Scientist: The target is the FKBP-type PPIase domain of Mesomycoplasma hyopneumoniae trigger factor: GDVINFNFKGFIDDEPFDGGEGENFDLRIGSNSFIAGFEEQLVGLEIKKEADIYVTFPENYQVHTYANKKARFRVKINKIKENQPA

The starting antibody Fv, numbered sequentially along each chain, is: VH: EVQLVQSGAEVKKPGESLKISCKGSGYSTRLLEIGWVRQMPGKGLEWMGMIDMSKSKAYYSEKFKVQVTISADKSISTAYLQWSSLKASDTAMYYCARVPGWLTPGKFYWGQGTLVTVSS VL: DIVMTQTPLSLSVTPGQPASISCRSSQSLLDLEGKIELHWYLQKPGQSPQLLIYEASNRASGVPDRFSGSGSGTDFTLKISRVEAEDVGVYYCMQFVQGLPTFGQGTKVEIK

The two are predicted to dock like this:
Amino acid sequence: GDVINFNFKGFIDDEPFDGGEGENFDLRIGSNSFIAGFEEQLVGLEIKKEADIYVTFPENYQVHTYANKKARFRVKINKIKENQPA
Amino acid sequence: EVQLVQSGAEVKKPGESLKISCKGSGYSTRLLEIGWVRQMPGKGLEWMGMIDMSKSKAYYSEKFKVQVTISADKSISTAYLQWSSLKASDTAMYYCARVPGWLTPGKFYWGQGTLVTVSS
Amino acid sequence: DIVMTQTPLSLSVTPGQPASISCRSSQSLLDLEGKIELHWYLQKPGQSPQLLIYEASNRASGVPDRFSGSGSGTDFTLKISRVEAEDVGVYYCMQFVQGLPTFGQGTKVEIK
């Protein structure tokens, strides 16, 4: 799948949380590395425009701080790296 | 990137108290969860417990539950590991580690370690 | 607690030869999202642990392709296709399904 390069900053209860942000992060679409719903919302966004993504962490998520929390991620896609044929 | 800086090495006698620290630095206003790992001389790594920094709520391995206290001061992004009365068997390297960020599975962020030596 | 059992506990390898380390968990390491929460760490002499493999089979950034992980359920394997001098250290499997993580006992890899 395509690789999306983006910046993000996450909030729980309107407060930024550690581990919830990054710049120039590469995410391969279809990798299943991330919480359900994040990839789908990301691929629908306009490049170089800020947008908000909303996810809810599972109740039994491994990090208690995230568990059962609704998070808002402010994201901005920098570029999309298309999957190149061999 | 998250960086964890631990307090310096300690040389103590049995019966003395000790509190060692782990200070997070980086971008965020809070650290998610910080854990403590013991490594006795020549031995493996063992998780002692973890603290949710936002709620200041600690979770312990059964082995360590009554041996140590894990606490935090979130205003300075610092977690603590504390003994009320050290024993010679507490001689070990102690690491702090922050849980993975949600986009970096498995990647804990480790402090440099604090060597604690307890001898008469 | 989920008990993690590694074999062998030590391994002496001629440079350039393969090495294989086994890890068994006392229960499934599959989380609610279908991800395998088994990770491999290397602790080189005098250093903090460093991540090699996450979610059983994915190499962490910067980890050479001579390292590979496999397995599912309760049985996992780390393989080094050609051991090099810089691979010396103690290898740990670690679970982080929920609650506290737990390590295996460690496997010390030496060059002979």

How does it sit?

Colleague: Heavy-chain Trp102 and Leu103, in CDR-H3, rest against a hydrophobic patch around target Phe34, while heavy-chain Arg98 pairs with target Asp18. Heavy-chain Glu33 and light-chain Phe96 hold the target's Gln62 to Thr65 stretch. All structures and outcomes here are computed, not measured.

Scientist: What about heavy-chain Tyr27→Arg with light-chain Phe96→Ile?

Colleague: Tyr27 has no lasting contact; Phe96 lies against target Gln62 and Val63. The pair is predicted to be harmful. No reliable pose emerges, so losing the ring's packing is only a possible cause.

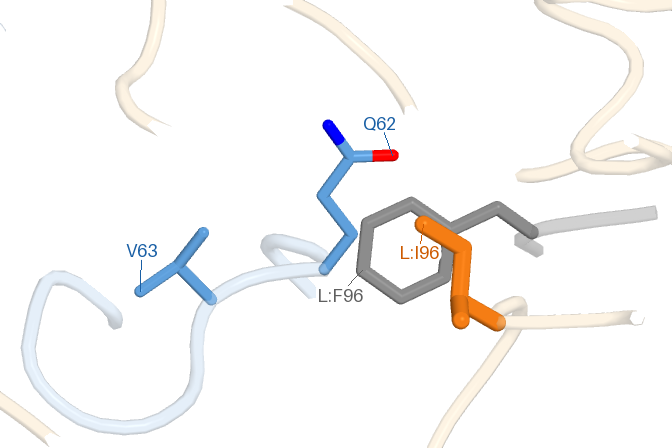
Light-chain Phe96→Ile beside target Gln62 and Val63, with the old side chain gray, the new orange and the target blue. Only one of the repeated predictions is pictured each time, with dashes for its possible hydrogen bonds; the text goes by what most predictions agree on, which may be fewer bonds.

Scientist: Heavy-chain Arg30→Ser and Ser54→Leu?

Colleague: Arg30 leans on target Phe17, and Ser54 grazes target Thr65. This candidate is predicted to be neutral. Neither replacement keeps a contact, suggesting those contacts matter little here.

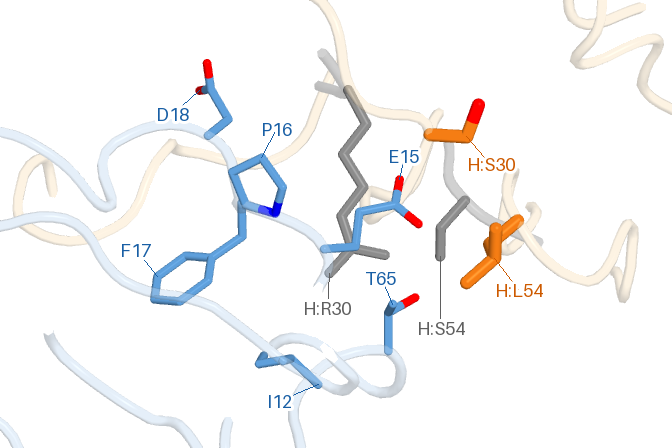
Heavy-chain Arg30→Ser and Ser54→Leu with target Phe17 and Thr65.

Scientist: Heavy-chain Arg30→Val with light-chain Gln98→Asn?

Colleague: The originals touch target Phe17 and Asn60, respectively. Computed binding stays about level. Val30 loses contact and Asn98 only skims the target, so both positions seem peripheral. The start remains the baseline.

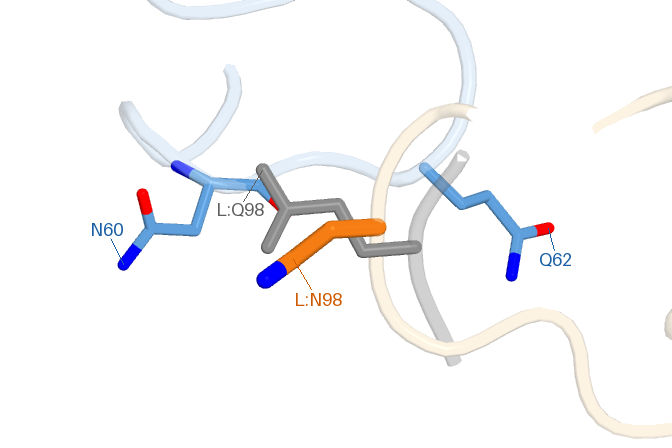
Light-chain Gln98→Asn near target Asn60 and Gln62.

Scientist: Heavy-chain Leu32→Tyr and Gly101→Pro?

Colleague: Leu32 brushes target Asp18 and Thr65, and Gly101 brushes target Gly19. The changes are predicted to be beneficial, and both enter the baseline. Each new ring lies against target Asp18, perhaps outweighing some lost packing on target Val63.

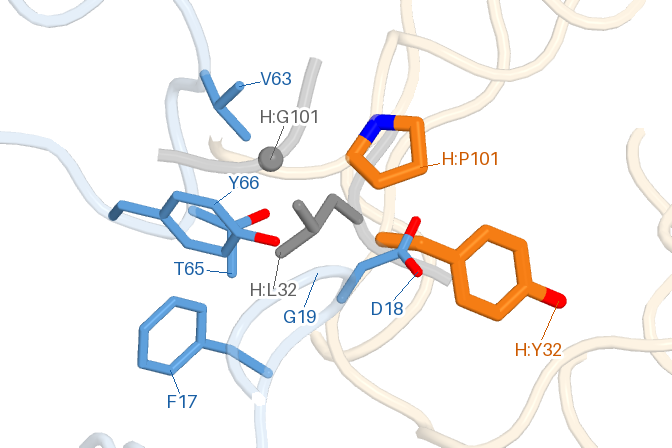
Heavy-chain Leu32→Tyr and Gly101→Pro around target Asp18, Gly19 and Thr65.

Scientist: Light-chain Leu32→Ser and Gly99→Ser?

Colleague: Leu32 rests on target Pro58 and Asn60; Gly99 skims target Gln62 and His64. Computed binding goes up, and both changes are kept. The serines make only glancing contacts, which leave the gain unexplained.

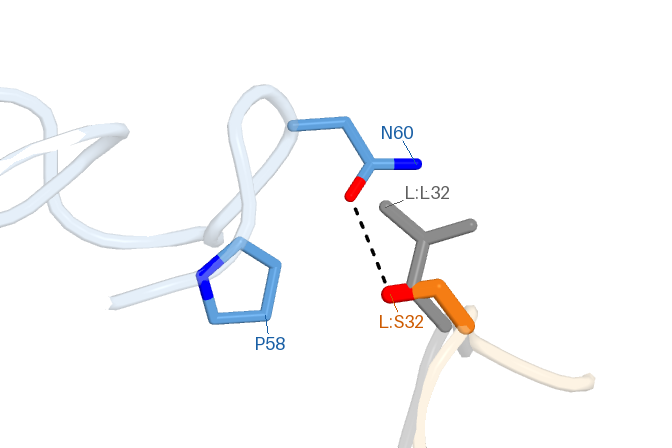
Light-chain Leu32→Ser beside target Pro58 and Asn60.

Scientist: Heavy-chain Arg30→His and Arg98→Asn?

Colleague: In this baseline, the arginines form salt bridges with target Glu15 and Asp18, respectively. Replacing them is predicted to be very damaging, leaving no dependable pose. Earlier tolerance at position 30 points toward Arg98, but those candidates predate the Glu15 bridge, so either loss could matter.

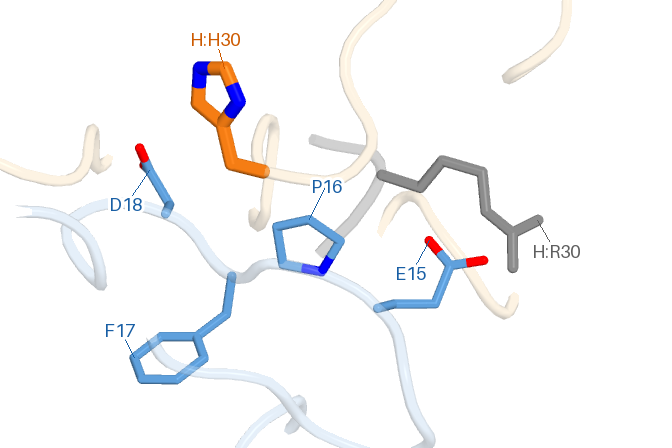
Heavy-chain Arg30→His, laid onto the earlier design's pose, near target Glu15 and Asp18.

Scientist: Heavy-chain Glu33→Asp and Pro101→Gly?

Colleague: Glu33 hydrogen-bonds to the backbone and side chains of target His64 and Thr65; Pro101 touches target Asp18. This is predicted to destabilize the complex greatly. The pose is uncertain, but the shorter aspartate may fail to complete that network.

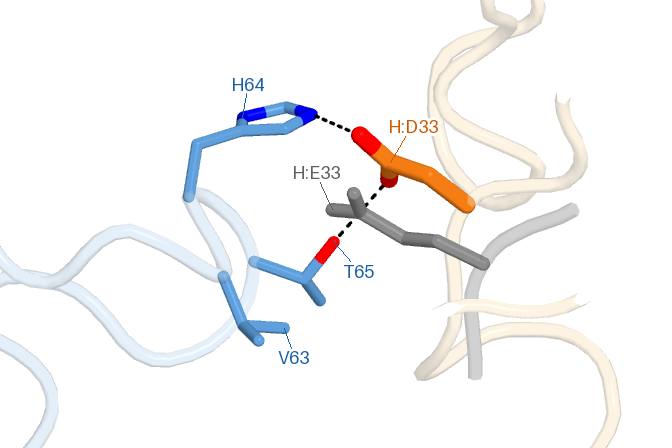
Heavy-chain Glu33→Asp with target Val63, His64 and Thr65.

Scientist: Heavy-chain Ser54→Asn and Leu103→Ile?

Colleague: Ser54 grazes target Thr65, while Leu103 sits against target Phe25 and Phe34. Computed binding goes down. Asn54 has no stable contact, and Ile103 meets target Gly19 instead of the rings, so branching near the backbone may fit poorly.

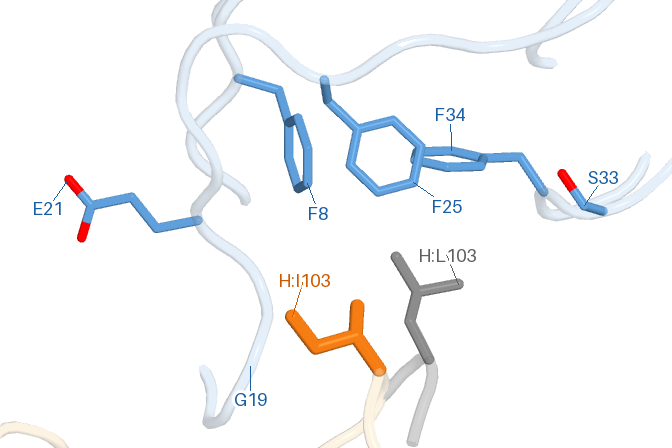
Heavy-chain Leu103→Ile among target Gly19, Phe25 and Phe34.

Scientist: Heavy-chain Leu103→Arg with light-chain Leu100→Pro?

Colleague: Leu103 touches those same rings; Leu100 has no regular target partner. The pair is predicted to be harmless, and the baseline stands. Arg103 retains target Phe34 and hydrogen-bonds to target Ser33's backbone, but contacts elsewhere come and go, possibly cancelling out.

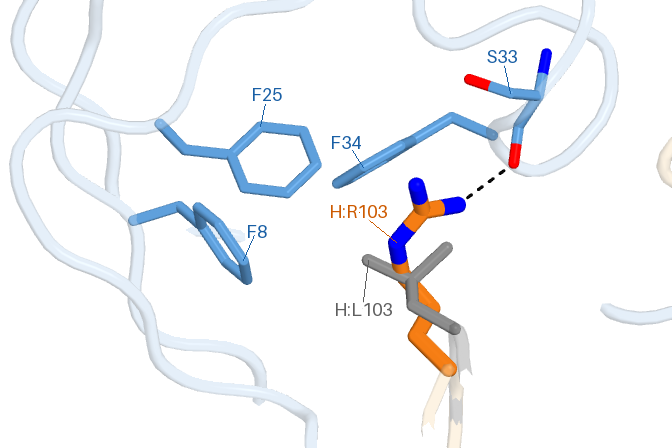
Heavy-chain Leu103→Arg near target Phe25, Ser33 and Phe34.

Scientist: Heavy-chain Trp102→Ile and Leu103→Met, with light-chain Val97→Asn?

Colleague: Trp102 nestles among target Phe17, Phe34, Ile35, Phe57 and Phe73, with Leu103 on target Phe25 and Phe34. Val97 brushes target Gln62. The candidate is predicted to be severely deleterious, with no convincing pose. Isoleucine probably cannot fill the tryptophan's pocket, though the other changes may contribute.

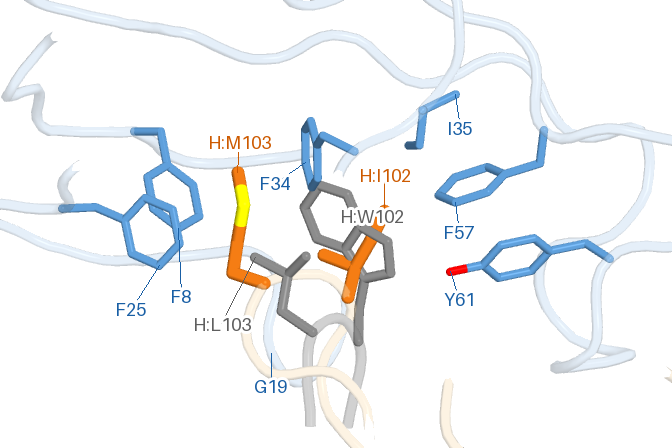
Heavy-chain Trp102→Ile and Leu103→Met among target Phe25, Phe34, Ile35 and Phe57.

Scientist: Heavy-chain Pro101→Gly with light-chain Gly34→Asn?

Colleague: Pro101 rests on target Asp18, and Gly34 lacks a stable contact. Together the changes are predicted to stabilize the complex, and both carry forward. Asn34 hydrogen-bonds to target Asn32's backbone, a plausible source of the gain, while Gly101 skims target Asp18 and Tyr66. Proline looks dispensable, which casts more suspicion on the earlier heavy-chain Glu33→Asp.

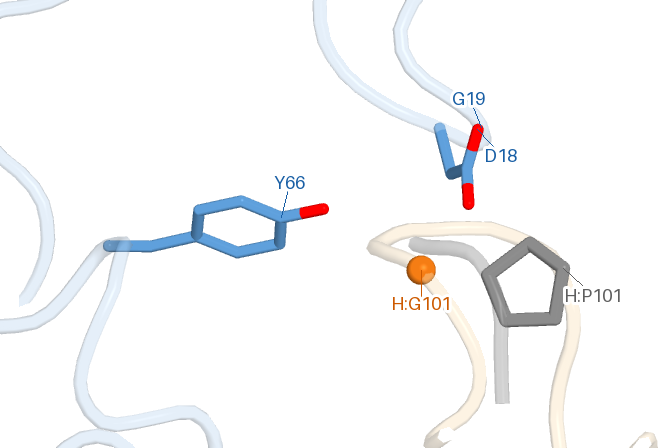
Heavy-chain Pro101→Gly beside target Asp18, Gly19 and Tyr66.

Scientist: Heavy-chain Leu103→Arg and Gly106→Glu, with light-chain Glu33→Gly?

Colleague: Leu103 now contacts target Phe8, Gly19, Phe25 and Phe34. Gly106 has no lasting partner, and light-chain Glu33 grazes the loop around target Ser33. This is predicted to be advantageous and becomes the baseline. Arg103 again meets target Phe34 and Ser33's backbone, Glu106 stays unengaged, and Gly33 skims the loop. Heavy-chain Trp102 gains packing on target Gly20 and Tyr66. Since the earlier arginine candidate is neutral, the gain may depend on the accompanying changes or the newer baseline.

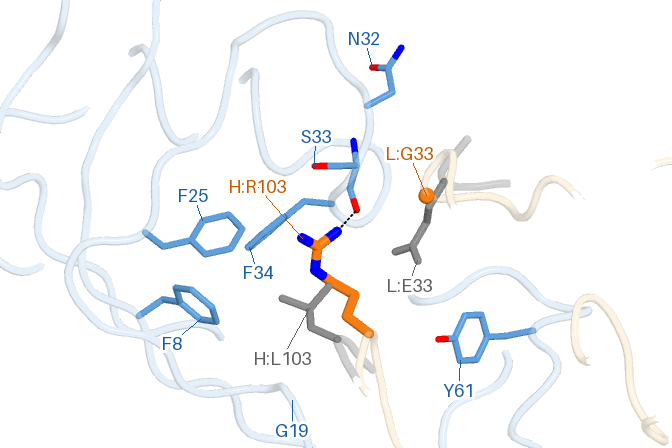
Heavy-chain Leu103→Arg and light-chain Glu33→Gly around target Asn32, Ser33 and Phe34.

Scientist: Heavy-chain Tyr59→His and Arg103→Gly?

Colleague: Tyr59 lies against target His64; Arg103 holds target Ser33 and Phe34. The pair is predicted to be harmful. His59 gains a hydrogen bond to target His64 while heavy-chain Glu33 loses one, and Gly103 merely brushes target Tyr61. Either the missing side chain or the disturbed network could be responsible.

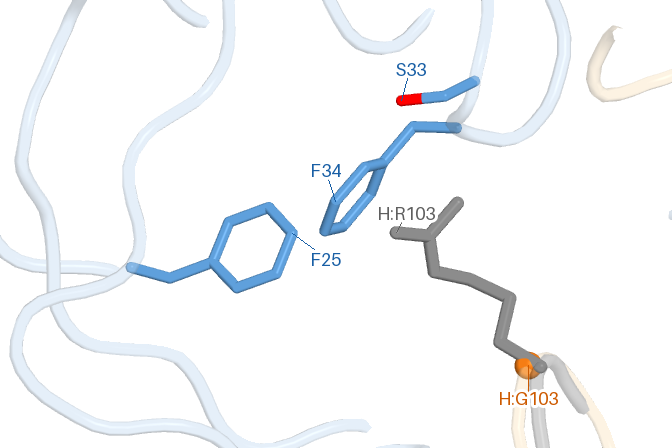
Heavy-chain Arg103→Gly near target Phe25, Ser33 and Phe34.

Scientist: Light-chain Asn34→Arg and Ser99→Ile?

Colleague: Asn34 now hydrogen-bonds to target Ser31's backbone, while Ser99 touches target Gln62 and hydrogen-bonds to target His64. Computed binding goes down sharply. Arg34 finds no steady partner, and Ile99 only leans on His64. Both hydrogen bonds vanish, suggesting small polar residues suit these sites.

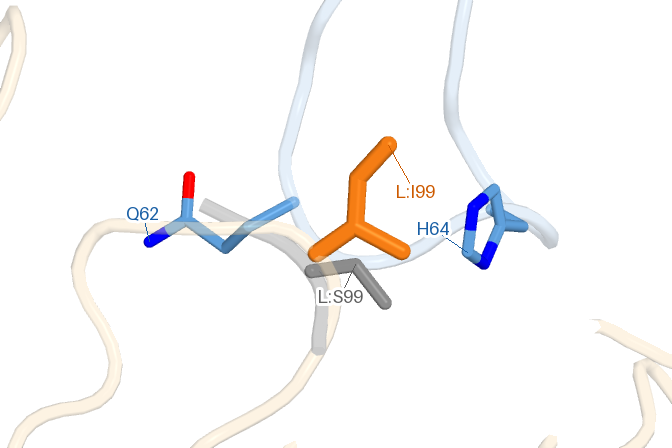
Light-chain Ser99→Ile beside target Gln62 and His64.

Scientist: Heavy-chain Arg30→Thr and Glu33→Asp?

Colleague: Arg30 pairs with target Glu15, and Glu33 grips target Val63, His64 and Thr65. This is predicted to be highly damaging. Thr30 forms no salt bridge. Asp33 keeps the backbone bonds but loses the Val63 and His64 packing and the bond to His64's side chain. Both aspartate candidates fare badly, so reach probably matters, although neither isolates that change.

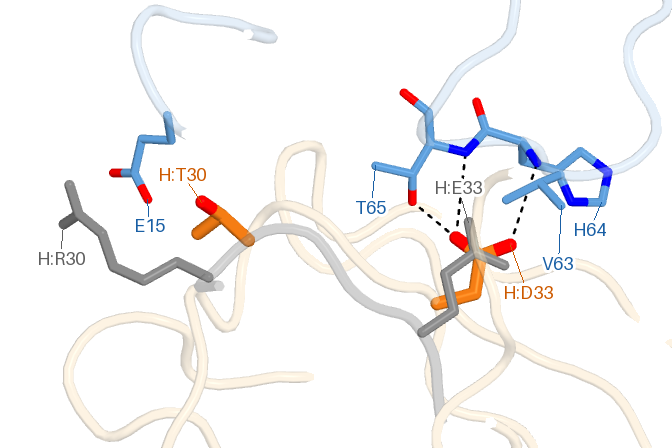
Heavy-chain Glu33→Asp and Arg30→Thr with target Glu15, Val63, His64 and Thr65.

Scientist: Heavy-chain Ser28→Thr and Thr29→Ala?

Colleague: Ser28 skims target Pro16 and Asp18; Thr29 hydrogen-bonds to Pro16's backbone and touches target Phe17. The changes are predicted to be tolerated, without displacing the baseline. Thr28 loses contact and Ala29 just grazes Asp18, so this edge seems to contribute little.

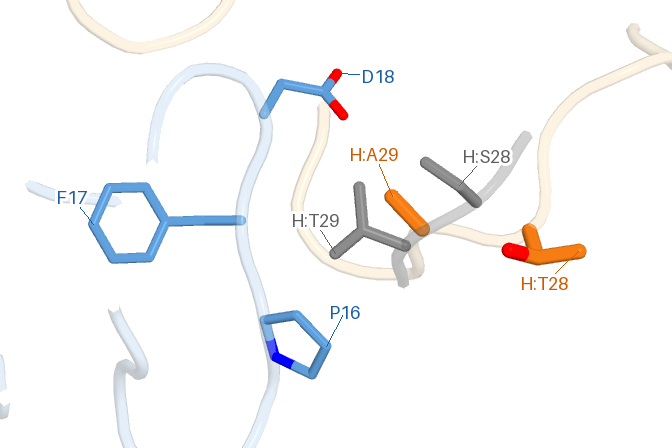
Heavy-chain Thr29→Ala and Ser28→Thr near target Pro16, Phe17 and Asp18.

Scientist: Light-chain Phe96→Thr and Ser99→Thr?

Colleague: Phe96 covers target Gln62 and Val63, and Ser99 contacts target Gln62 and His64. The pair is predicted to be strongly deleterious. There is no trustworthy pose, but both candidates lacking Phe96 suffer, hinting that its broad ring matters.

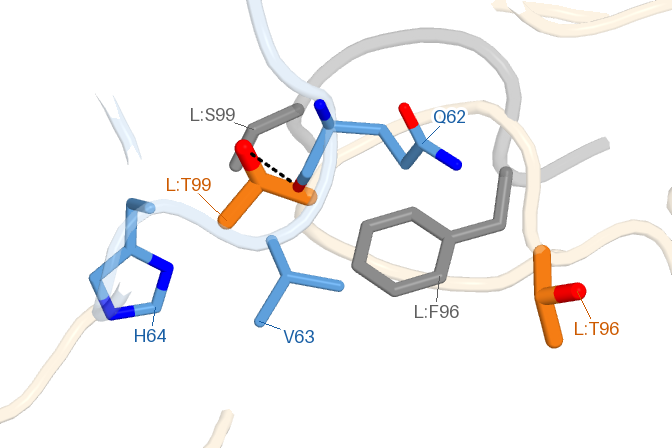
Light-chain Ser99→Thr and Phe96→Thr beside target Gln62, Val63 and His64.

Scientist: Heavy-chain Glu33→Ala and Trp102→Met, with light-chain Val97→Leu?

Colleague: Glu33 bonds to target His64 and Thr65, Trp102 fills the aromatic pocket, and Val97 brushes target Gln62. Computed binding goes down steeply, and no pose is reliable. Alanine cannot supply glutamate's hydrogen bonds and methionine lacks the flat ring, so two anchors probably weaken together.

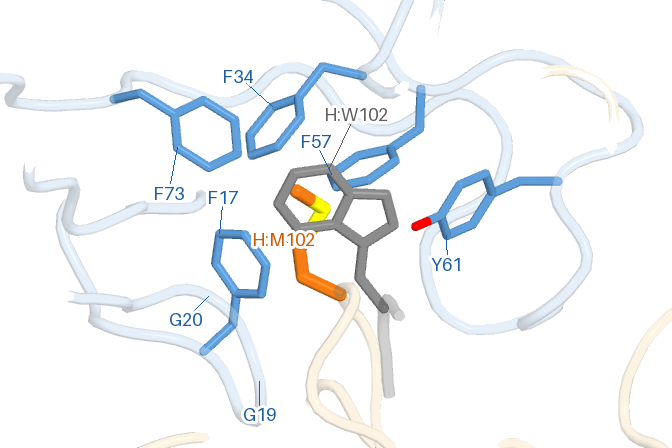
Heavy-chain Trp102→Met among target Phe17, Phe34, Phe57 and Phe73.

Scientist: Which design comes out best overall?

Colleague: The one carrying heavy-chain Leu32→Tyr, Leu103→Arg and Gly106→Glu, with light-chain Leu32→Ser, Glu33→Gly, Gly34→Asn and Gly99→Ser. Its predicted binding is far better than the start's, and its interface is confidently modelled.

Its sequence is: VH: EVQLVQSGAEVKKPGESLKISCKGSGYSTRLYEIGWVRQMPGKGLEWMGMIDMSKSKAYYSEKFKVQVTISADKSISTAYLQWSSLKASDTAMYYCARVPGWRTPEKFYWGQGTLVTVSS VL: DIVMTQTPLSLSVTPGQPASISCRSSQSLLDSGNKIELHWYLQKPGQSPQLLIYEASNRASGVPDRFSGSGSGTDFTLKISRVEAEDVGVYYCMQFVQSLPTFGQGTKVEIK

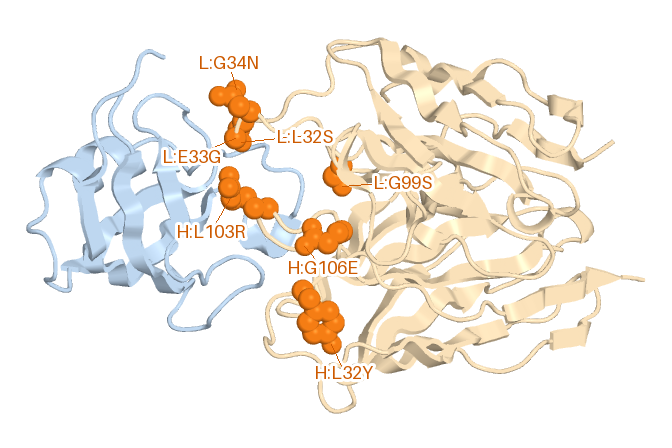
The whole final complex, with the target pale blue, the binder pale orange and side chains differing from the start as orange spheres.

Scientist: What does this target want from a binder?

Colleague: Because changes come in groups, individual roles are inferred. On the heavy chain, the predictions favor tryptophan at 102 to fill the aromatic pocket, glutamate at 33 to reach target His64 and Thr65, and probably arginine at 98 opposite target Asp18. Position 103 suits leucine or arginine, which both reach target Phe34. On the light chain, they favor phenylalanine at 96 over target Gln62 and Val63, with small hydrogen-bonding residues, asparagine at 34 and serine at 99.

Heavy-chain 28 and 29 look forgiving. The predictions argue against shrinking heavy-chain Trp102 or light-chain Phe96, shortening heavy-chain Glu33, removing both salt bridges, placing isoleucine or glycine at heavy-chain 103, and putting bulkier residues at light-chain 34 and 99.